Interviewer: The target is the LytTr DNA-binding domain protein from [Eubacterium] brachy: MLYFKKEGELHRVREAEVIYIQQLKRDVVFSTEKGEYSVKNYKIAGVENKLKENFFKCHSYMIVNTAKIDIVRPGEVVFENGSTVGMCRAASDRIRKELKTQNVLH

The starting minibinder is: MITITRDELYDLLDALAAAHARTGAPGSAEVDENGNVIAKDQEPDELGLDAEFDRRWDAFEALARANGIDPIEFIRSRR

Predicted starting complex, target first:
């Protein structure tokens, strides 16, 4: 379970609801099914050790929840909720290989 | 003069963003008694790594903007 402070409120987000995570300047931004949450003045490497095995660091500034991926294309990932994220082809290739390692692809 | 394709420019932008993200130890974040991440103040910067972290973002941003690319949108949506 993840907890974020947002506008003086405490928001509870399940790890399974996290779609992807990005380093954006000095902030780590969590894109989730409940919305976007930012951890200010934080580095993405600190998050990597807190997450379960479905999370994969496809790039130094991006972690994806492989359990939420619907389609992997060269340079693009489509998630189950219909959202998409673009990336370099090397990053999408790393995701595709990780999915094979998880025994999903042949 | 050196000329690059849009794909090569995007690869260079990715490399700069990656170099920024790799800089230094993890930032200071509050972790509650349940191990959940919340924001907190930065720890002391003994090696100047926070300044280097910021300089690498500035280099990334400068290249993106010089080519008409919004650095935030590049990371969030790869445009």
């Amino acid at each position: 379970m993840l907890y974020f402070k947002k506008e003086g409120e405490l928001h509870r987000v399940r790890e399974a609801e996290v779609i992807y995570i990005q380093q954006l300047k000095r902030d780590v931004v969590f894109s989730t099914e409940k919305g976007e949450y930012s951890v200010k003045n934080y580095k993405i490497a600190g998050v990597e050790n807190k997450l379960k095995e479905n999370f994969f660091k496809c790039h130094s500034y991006m972690i994806v929840n492989t359990a939420k991926i619907d389609i992997v294309r060269p340079g693009e990932v489509v998630f189950e909720n219909g959202s998409t994220v673009g990336m370099c082809r090397a990053a999408s290739d790393r995701i595709r290989k990780e999915l094979k390692t998880q025994n999903v692809l042949h | 003069m050196i000329t690059i394709t849009r794909d090569e420019l995007y690869d260079l932008l990715d490399a700069l963003a990656a170099a920024h993200a790799r800089t230094g130890a993890p930032g200071s974040a509050e972790v509650d008694e349940n191990g959940n991440v919340i924001a907190k103040d930065q720890e002391p910067d003994e090696l100047g790594l926070d300044a280097e972290f910021d300089r690498r973002w500035d280099a990334f941003e400068a290249l993106a903007r010089a080519n008409g690319i919004d650095p935030i949108e590049f990371i969030r949506s790869r445009r």

Designer: All structures here are predictions, and the effect of each change on binding is computed rather than measured.

Interviewer: What does Ile38→Val/Phe74→Leu do to the binder?

Designer: It is predicted to destabilize the complex. Strand residue Ile38 only grazes target Tyr3, and Phe74 in helix 3 grazes target Tyr61. The mutant has no reliable placement, and such faint contacts don't explain the loss.

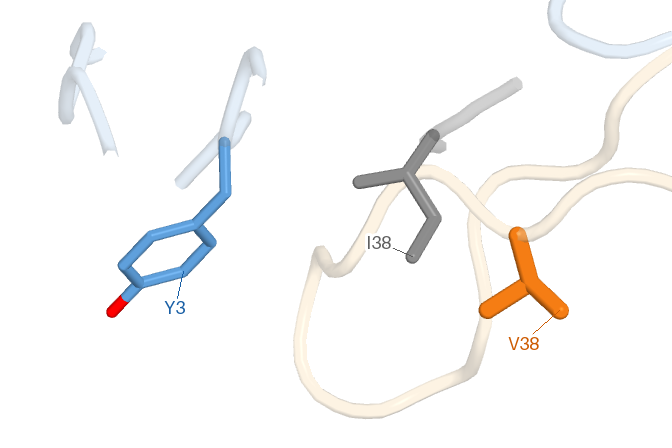
Ile38→Val beside target Tyr3, with the old side chain gray, the new one orange and target residues blue. Dashes in these pictures mark polar contacts in a single prediction; the description keeps to bonds found in a majority of the models.

Interviewer: And Pro26→Ala/Phe74→Tyr?

Designer: A large predicted loss, with the binding position uncertain. The original Pro26 rests against target Ala45. Alanine may loosen that loop, though the hydroxyl added at 74 could also matter.

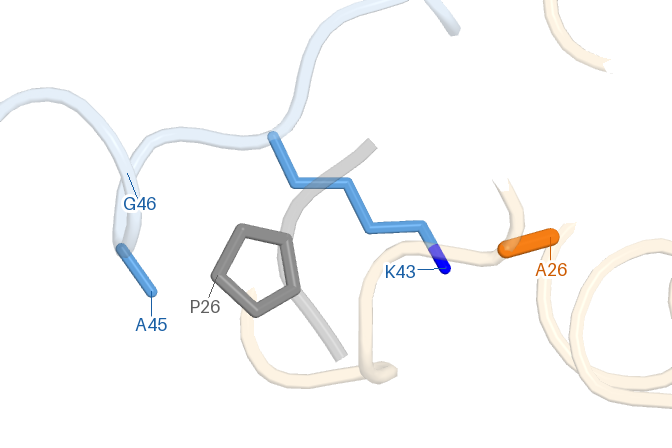
Pro26→Ala overlaid on the template's pose, near target Lys43, Ala45 and Gly46.

Interviewer: How about Ala29→Ile/Trp57→Glu?

Designer: That is predicted to bind much worse, with no dependable docking. In the template, loop residue Ala29 meets target Tyr42, and Trp57 in helix 2 lies against target Lys25. Isoleucine might crowd the first contact, while glutamate gives up a broad aromatic surface.

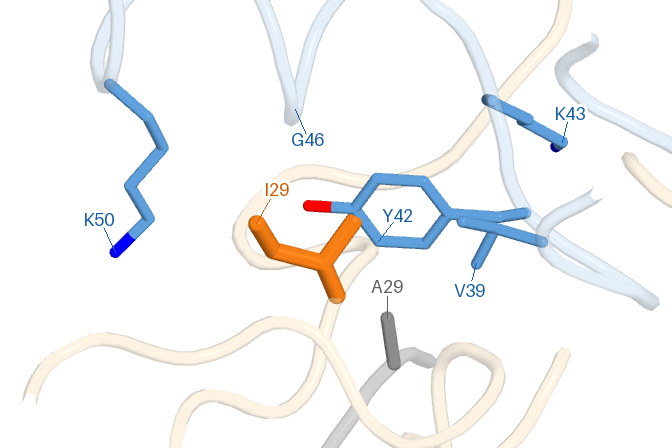
Ala29→Ile superimposed on the template's pose, near target Val39, Tyr42 and Lys43.

Interviewer: What comes of Ala18→Met/Ala21→Val/Pro26→Ala/Gln42→Phe?

Designer: Another large predicted loss, without a trustworthy arrangement. Both helix 1 alanines face target Ser60 and Tyr61, where bigger side chains may not fit. Pro26 is gone again, and so is Gln42, which touched target Asn41, so the cause is unresolved.

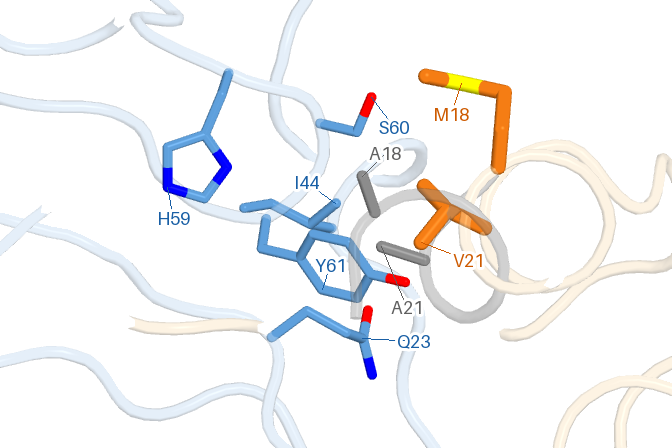
Ala21→Val/Ala18→Met near target Gln23, His59, Ser60 and Tyr61.

Interviewer: And Ser28→Pro/Asn36→Phe/Ile75→Leu/Arg78→Gln?

Designer: The set is predicted to destabilize the complex, whose geometry becomes uncertain. Originally Ser28 skims target Asn41 and Tyr42, Asn36 touches target Tyr3, Ile75 nestles against target Gln22, Leu24 and Tyr61, and Arg78 covers target Gly86, Met87 and Cys88. Any of these fits could be disturbed.

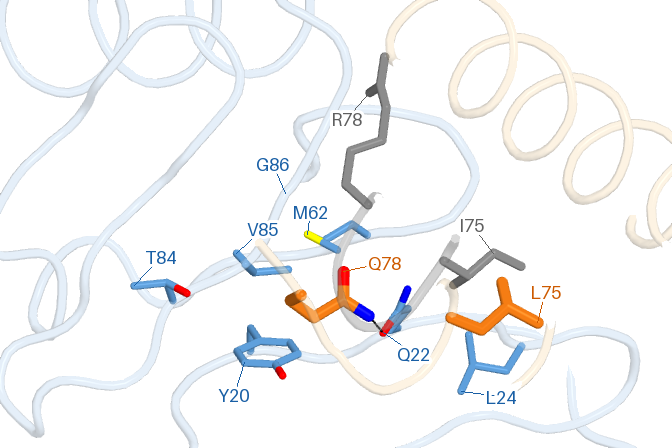
Ile75→Leu/Arg78→Gln near target Gln22, Leu24 and Gly86.

Interviewer: What about Ala18→Ile/Arg78→Thr?

Designer: Predicted to bind worse, with no clear placement. Threonine may be too short to cover the target patch that Arg78 reaches, and isoleucine adds bulk where Ala18 just brushes target His59, Ser60 and Tyr61.

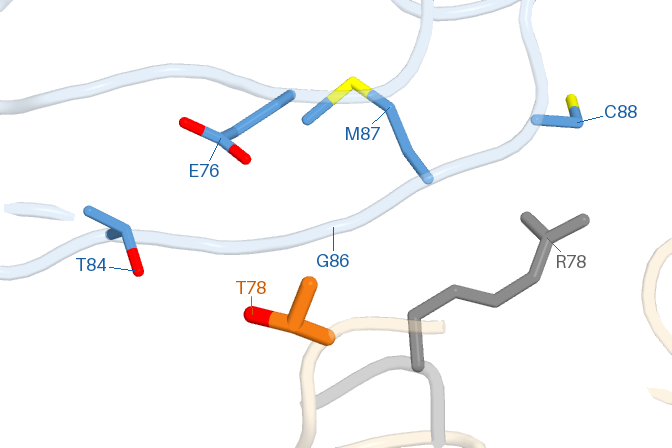
Arg78→Thr overlaid on the template's pose, near target Gly86, Met87 and Cys88.

Interviewer: And Asp50→Tyr/Arg78→Gln?

Designer: A predicted loss, again without reliable docking. Loop residue Asp50 forms a salt bridge with target Lys43, which neutral tyrosine cannot do, and the side chain at 78 is shortened too.

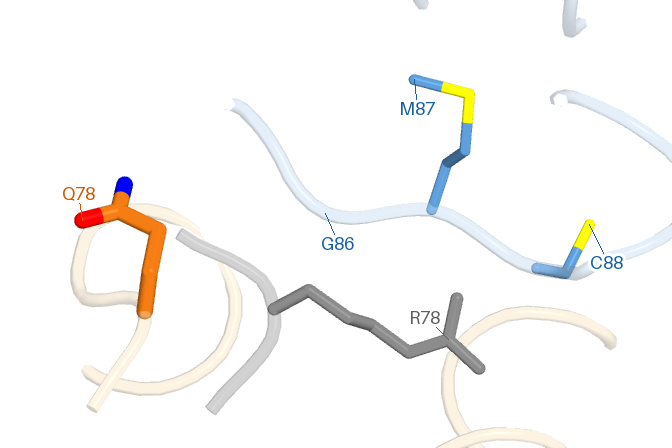
Arg78→Gln placed on the template's pose, beside target Gly86, Met87 and Cys88.

Interviewer: How does Ser28→Asn/Val37→Arg/Asp50→Glu/Phe53→Tyr fare?

Designer: It is predicted to bind worse, and its position is doubtful. Arginine puts charge where the binder's Val37 made a nonpolar contact with target Val39. Glutamate lengthens the partner of target Lys43, and tyrosine adds a hydroxyl to Phe53, which sits among target Lys25, Arg26 and Lys43. Their effects can't be separated.

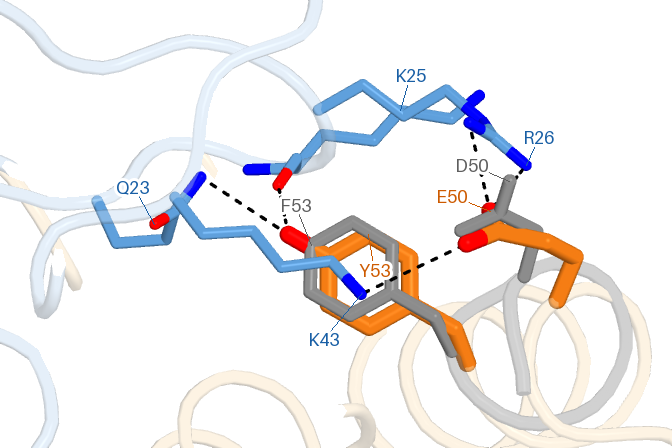
Phe53→Tyr/Asp50→Glu near target Lys25, Arg26 and Lys43.

Interviewer: What happens with His20→Asp/Pro26→Tyr/Val31→Gln/Ile75→Thr?

Designer: This is predicted to destabilize the complex greatly, leaving no credible arrangement. His20 in helix 1 lay against target Lys25 and hydrogen-bonded to its backbone. Losing that ring, the proline or Ile75's nonpolar bulk could each hurt. Val31 only grazed target Lys50.

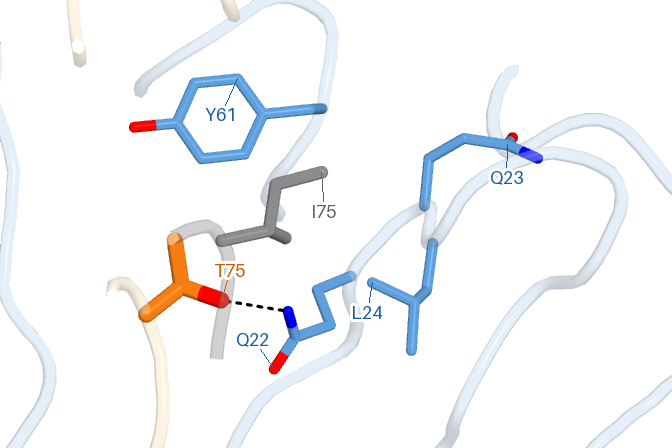
Ile75→Thr near target Gln22, Leu24 and Tyr61.

Interviewer: And Phe53→Tyr/Ile72→Ser?

Designer: Much worse predicted binding, with the docking unresolved. Ile72 in helix 3 meets target Leu24, a hydrophobic pairing that small, polar serine would probably weaken. The hydroxyl at 53 may contribute too.

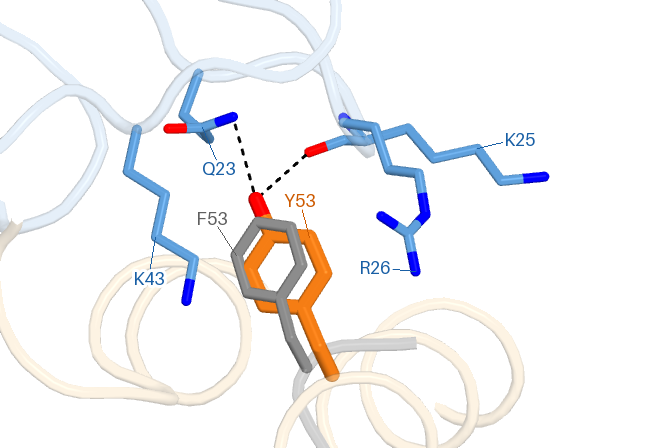
Phe53→Tyr among target Gln23, Lys25, Arg26 and Lys43.

Interviewer: What about Ala17→Ile/Val31→Met/Phe53→Glu/Ile72→Ala?

Designer: A large predicted loss, with no dependable placement. Glutamate might seem suited to target Lys25, Arg26 and Lys43, but their long carbon stems may prefer Phe53's ring. That is tentative, since the binder also shrinks beside target Leu24 and grows at Ala17, against target Tyr61.

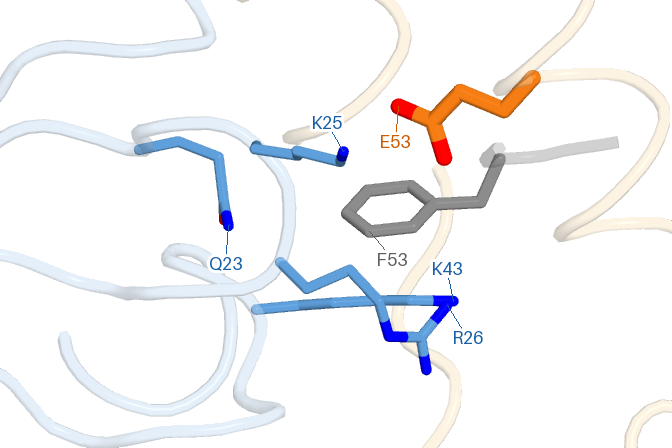
Phe53→Glu overlaid on the template's pose, near target Lys25, Arg26 and Lys43.

Interviewer: And Ala39→Phe/Gln42→Arg/Leu47→Val/Arg78→Trp?

Designer: A large predicted gain, so this becomes the template. The binder's Ala39 had no lasting contact. With the binder shifted, Phe39 nestles among target Leu2, Phe4, Phe30, Val39, Tyr42 and Val47, a largely hydrophobic pocket suited to an aromatic ring. Its backbone pairs with target Tyr3 and Lys5, and binder Val37's with target Met1, like strands in a sheet.

Arg42 keeps glutamine's contact with target Asn41 and adds hydrogen bonds to target Lys40, Asn41 and Tyr42. Trp78 covers the same patch as arginine, and Val47 merely brushes the target. Filling the pocket is a plausible main cause, but no variant isolates it.

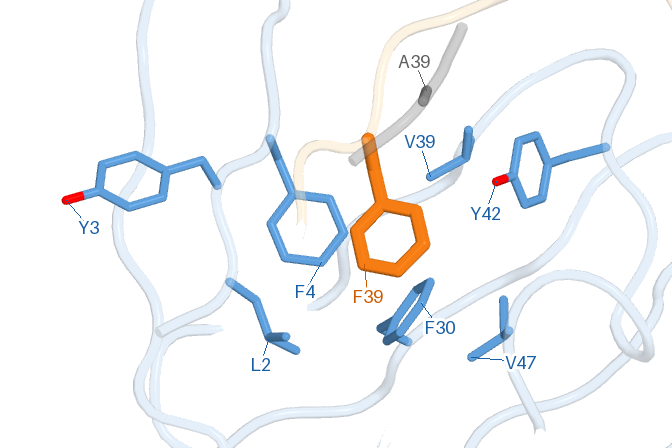
Ala39→Phe among target Leu2, Phe4, Phe30, Val39, Tyr42 and Val47, with the old binder overlaid on the new pose.

Interviewer: What does Val37→Tyr/Asp54→Tyr do from there?

Designer: It is predicted to destabilize the complex sharply. Tyr37 keeps the strand pairing and hydrogen-bonds to target Lys50's backbone, but loses valine's contact with target Leu2. In helix 2, Tyr54 trades a salt bridge with target Arg26 for packing. The binder's Asp14 and His20 also lose hydrogen bonds, suggesting that the disturbance spreads.

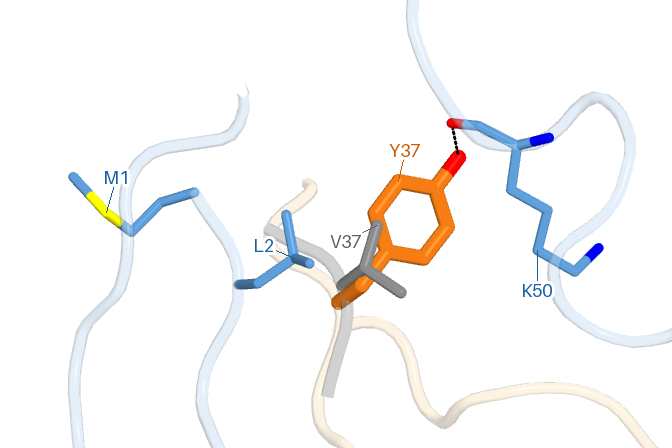
Val37→Tyr beside target Met1, Leu2 and Lys50.

Interviewer: And Val37→Phe/Gly48→Ala/Arg76→Thr/Trp78→Phe?

Designer: Predicted to bind far worse. Phe37 keeps valine's contacts and adds target Leu51, while Ala48 makes no lasting contact. But the binder shifts, Thr76 lacks arginine's salt bridge with target Glu36 and its packing against target Leu24, and Phe78 leaves the Gly86–Cys88 patch. Asp14 and His20 lose their hydrogen bonds again, so the far end's loosened grip may be only part of it.

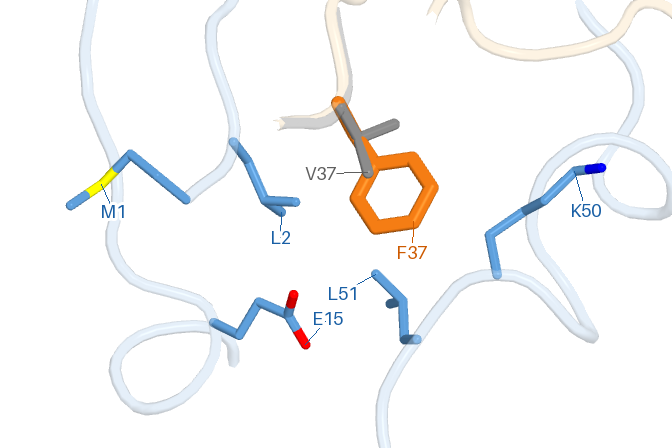
Val37→Phe near target Leu2, Lys50 and Leu51.

Interviewer: How about Val37→Ile/Asp41→Asn/Glu43→His/Pro44→Glu?

Designer: Predicted stability is about unchanged, and the template stays. Ile37 preserves valine's contacts, and His43 skims target Asn41 as glutamate did. The binder's Asn41 loses aspartate's salt bridge with target Lys6, while Glu44 forms one with target Arg26 in place of proline's backbone hydrogen bond. Those changes may offset each other.

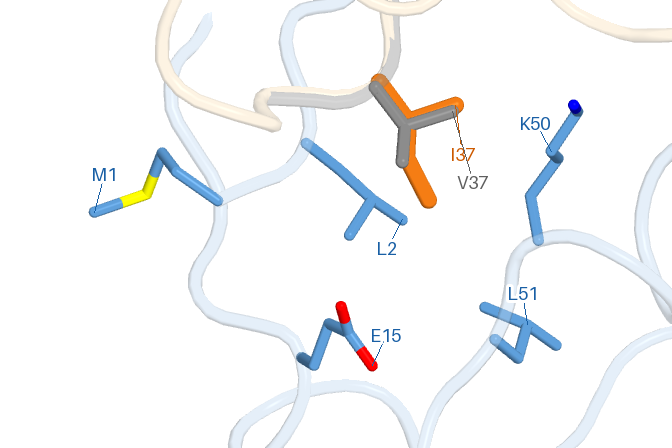
Val37→Ile near target Met1, Leu2 and Lys50.

Interviewer: And Leu49→Phe/Ser77→Asn?

Designer: The pair is predicted to stabilize the complex and becomes the template. Both loop residues previously only grazed the target. Now Phe49 lies against target Arg26, Asn41, Tyr42 and Lys43, and Asn77 hydrogen-bonds to target Gly86's backbone. A broader ring and a longer polar side chain seem to close gaps, though the binder's Ala29 and Arg42 lose hydrogen bonds to target Tyr42.

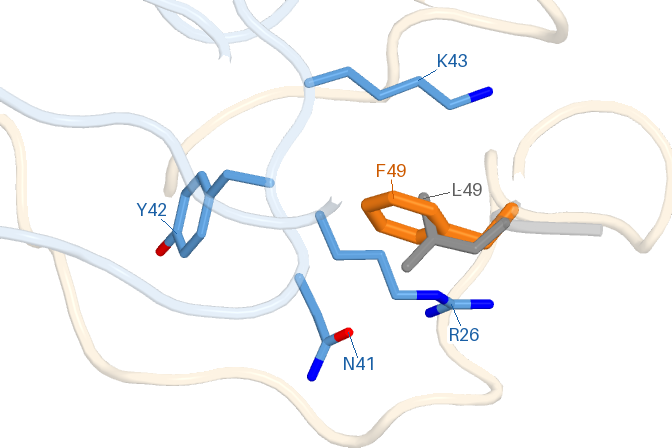
Leu49→Phe among target Arg26, Asn41, Tyr42 and Lys43.

Interviewer: What about His20→Ser/Lys40→Gln?

Designer: A predicted loss. Ser20 loses histidine's packing and hydrogen bond with target Lys25, probably because it is too short. The binder's Gln40 touches target Lys5 but drops the backbone hydrogen bond that Lys40 made with target Tyr42.

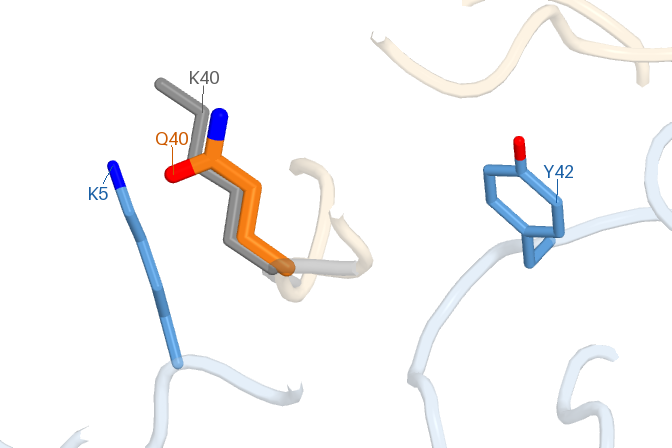
Lys40→Gln near target Lys5 and Tyr42.

Interviewer: Which design is best overall?

Designer: The template carrying Ala39→Phe/Gln42→Arg/Leu47→Val/Leu49→Phe/Ser77→Asn/Arg78→Trp, which has a confidently modelled interface and is predicted to bind far better than the start: MITITRDELYDLLDALAAAHARTGAPGSAEVDENGNVIFKDREPDEVGFDAEFDRRWDAFEALARANGIDPIEFIRNWR

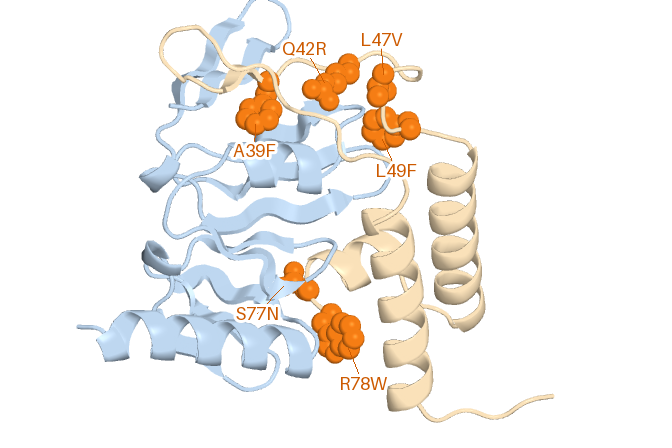
The final complex, with the target pale blue, the binder pale orange and side chains that differ from the start as orange spheres.

Interviewer: What does this target want from a binder?

Designer: The predictions favor a strand paired with target Met1, Tyr3 and Lys5, with phenylalanine at binder position 39 filling the hydrophobic pocket and valine or isoleucine at 37. They favor rings at binder positions 20, 49, 53 and 57 against the target's Lys25, Arg26 and Lys43, and salt bridges from binder Asp54 to target Arg26 and binder Arg76 to target Glu36. The binder's Ile72 and Ile75 supply nonpolar cover for target Leu24, while Arg42 and Asn77 add hydrogen bonds and Trp78 spans target Gly86–Cys88.

Since mutations came in groups, the cautions are tentative: avoid enlarging the helix 1 alanines facing target Tyr61, replacing Pro26, putting aromatics at 37, shrinking the side chains at 20, 72 or 78, or giving up those salt bridges.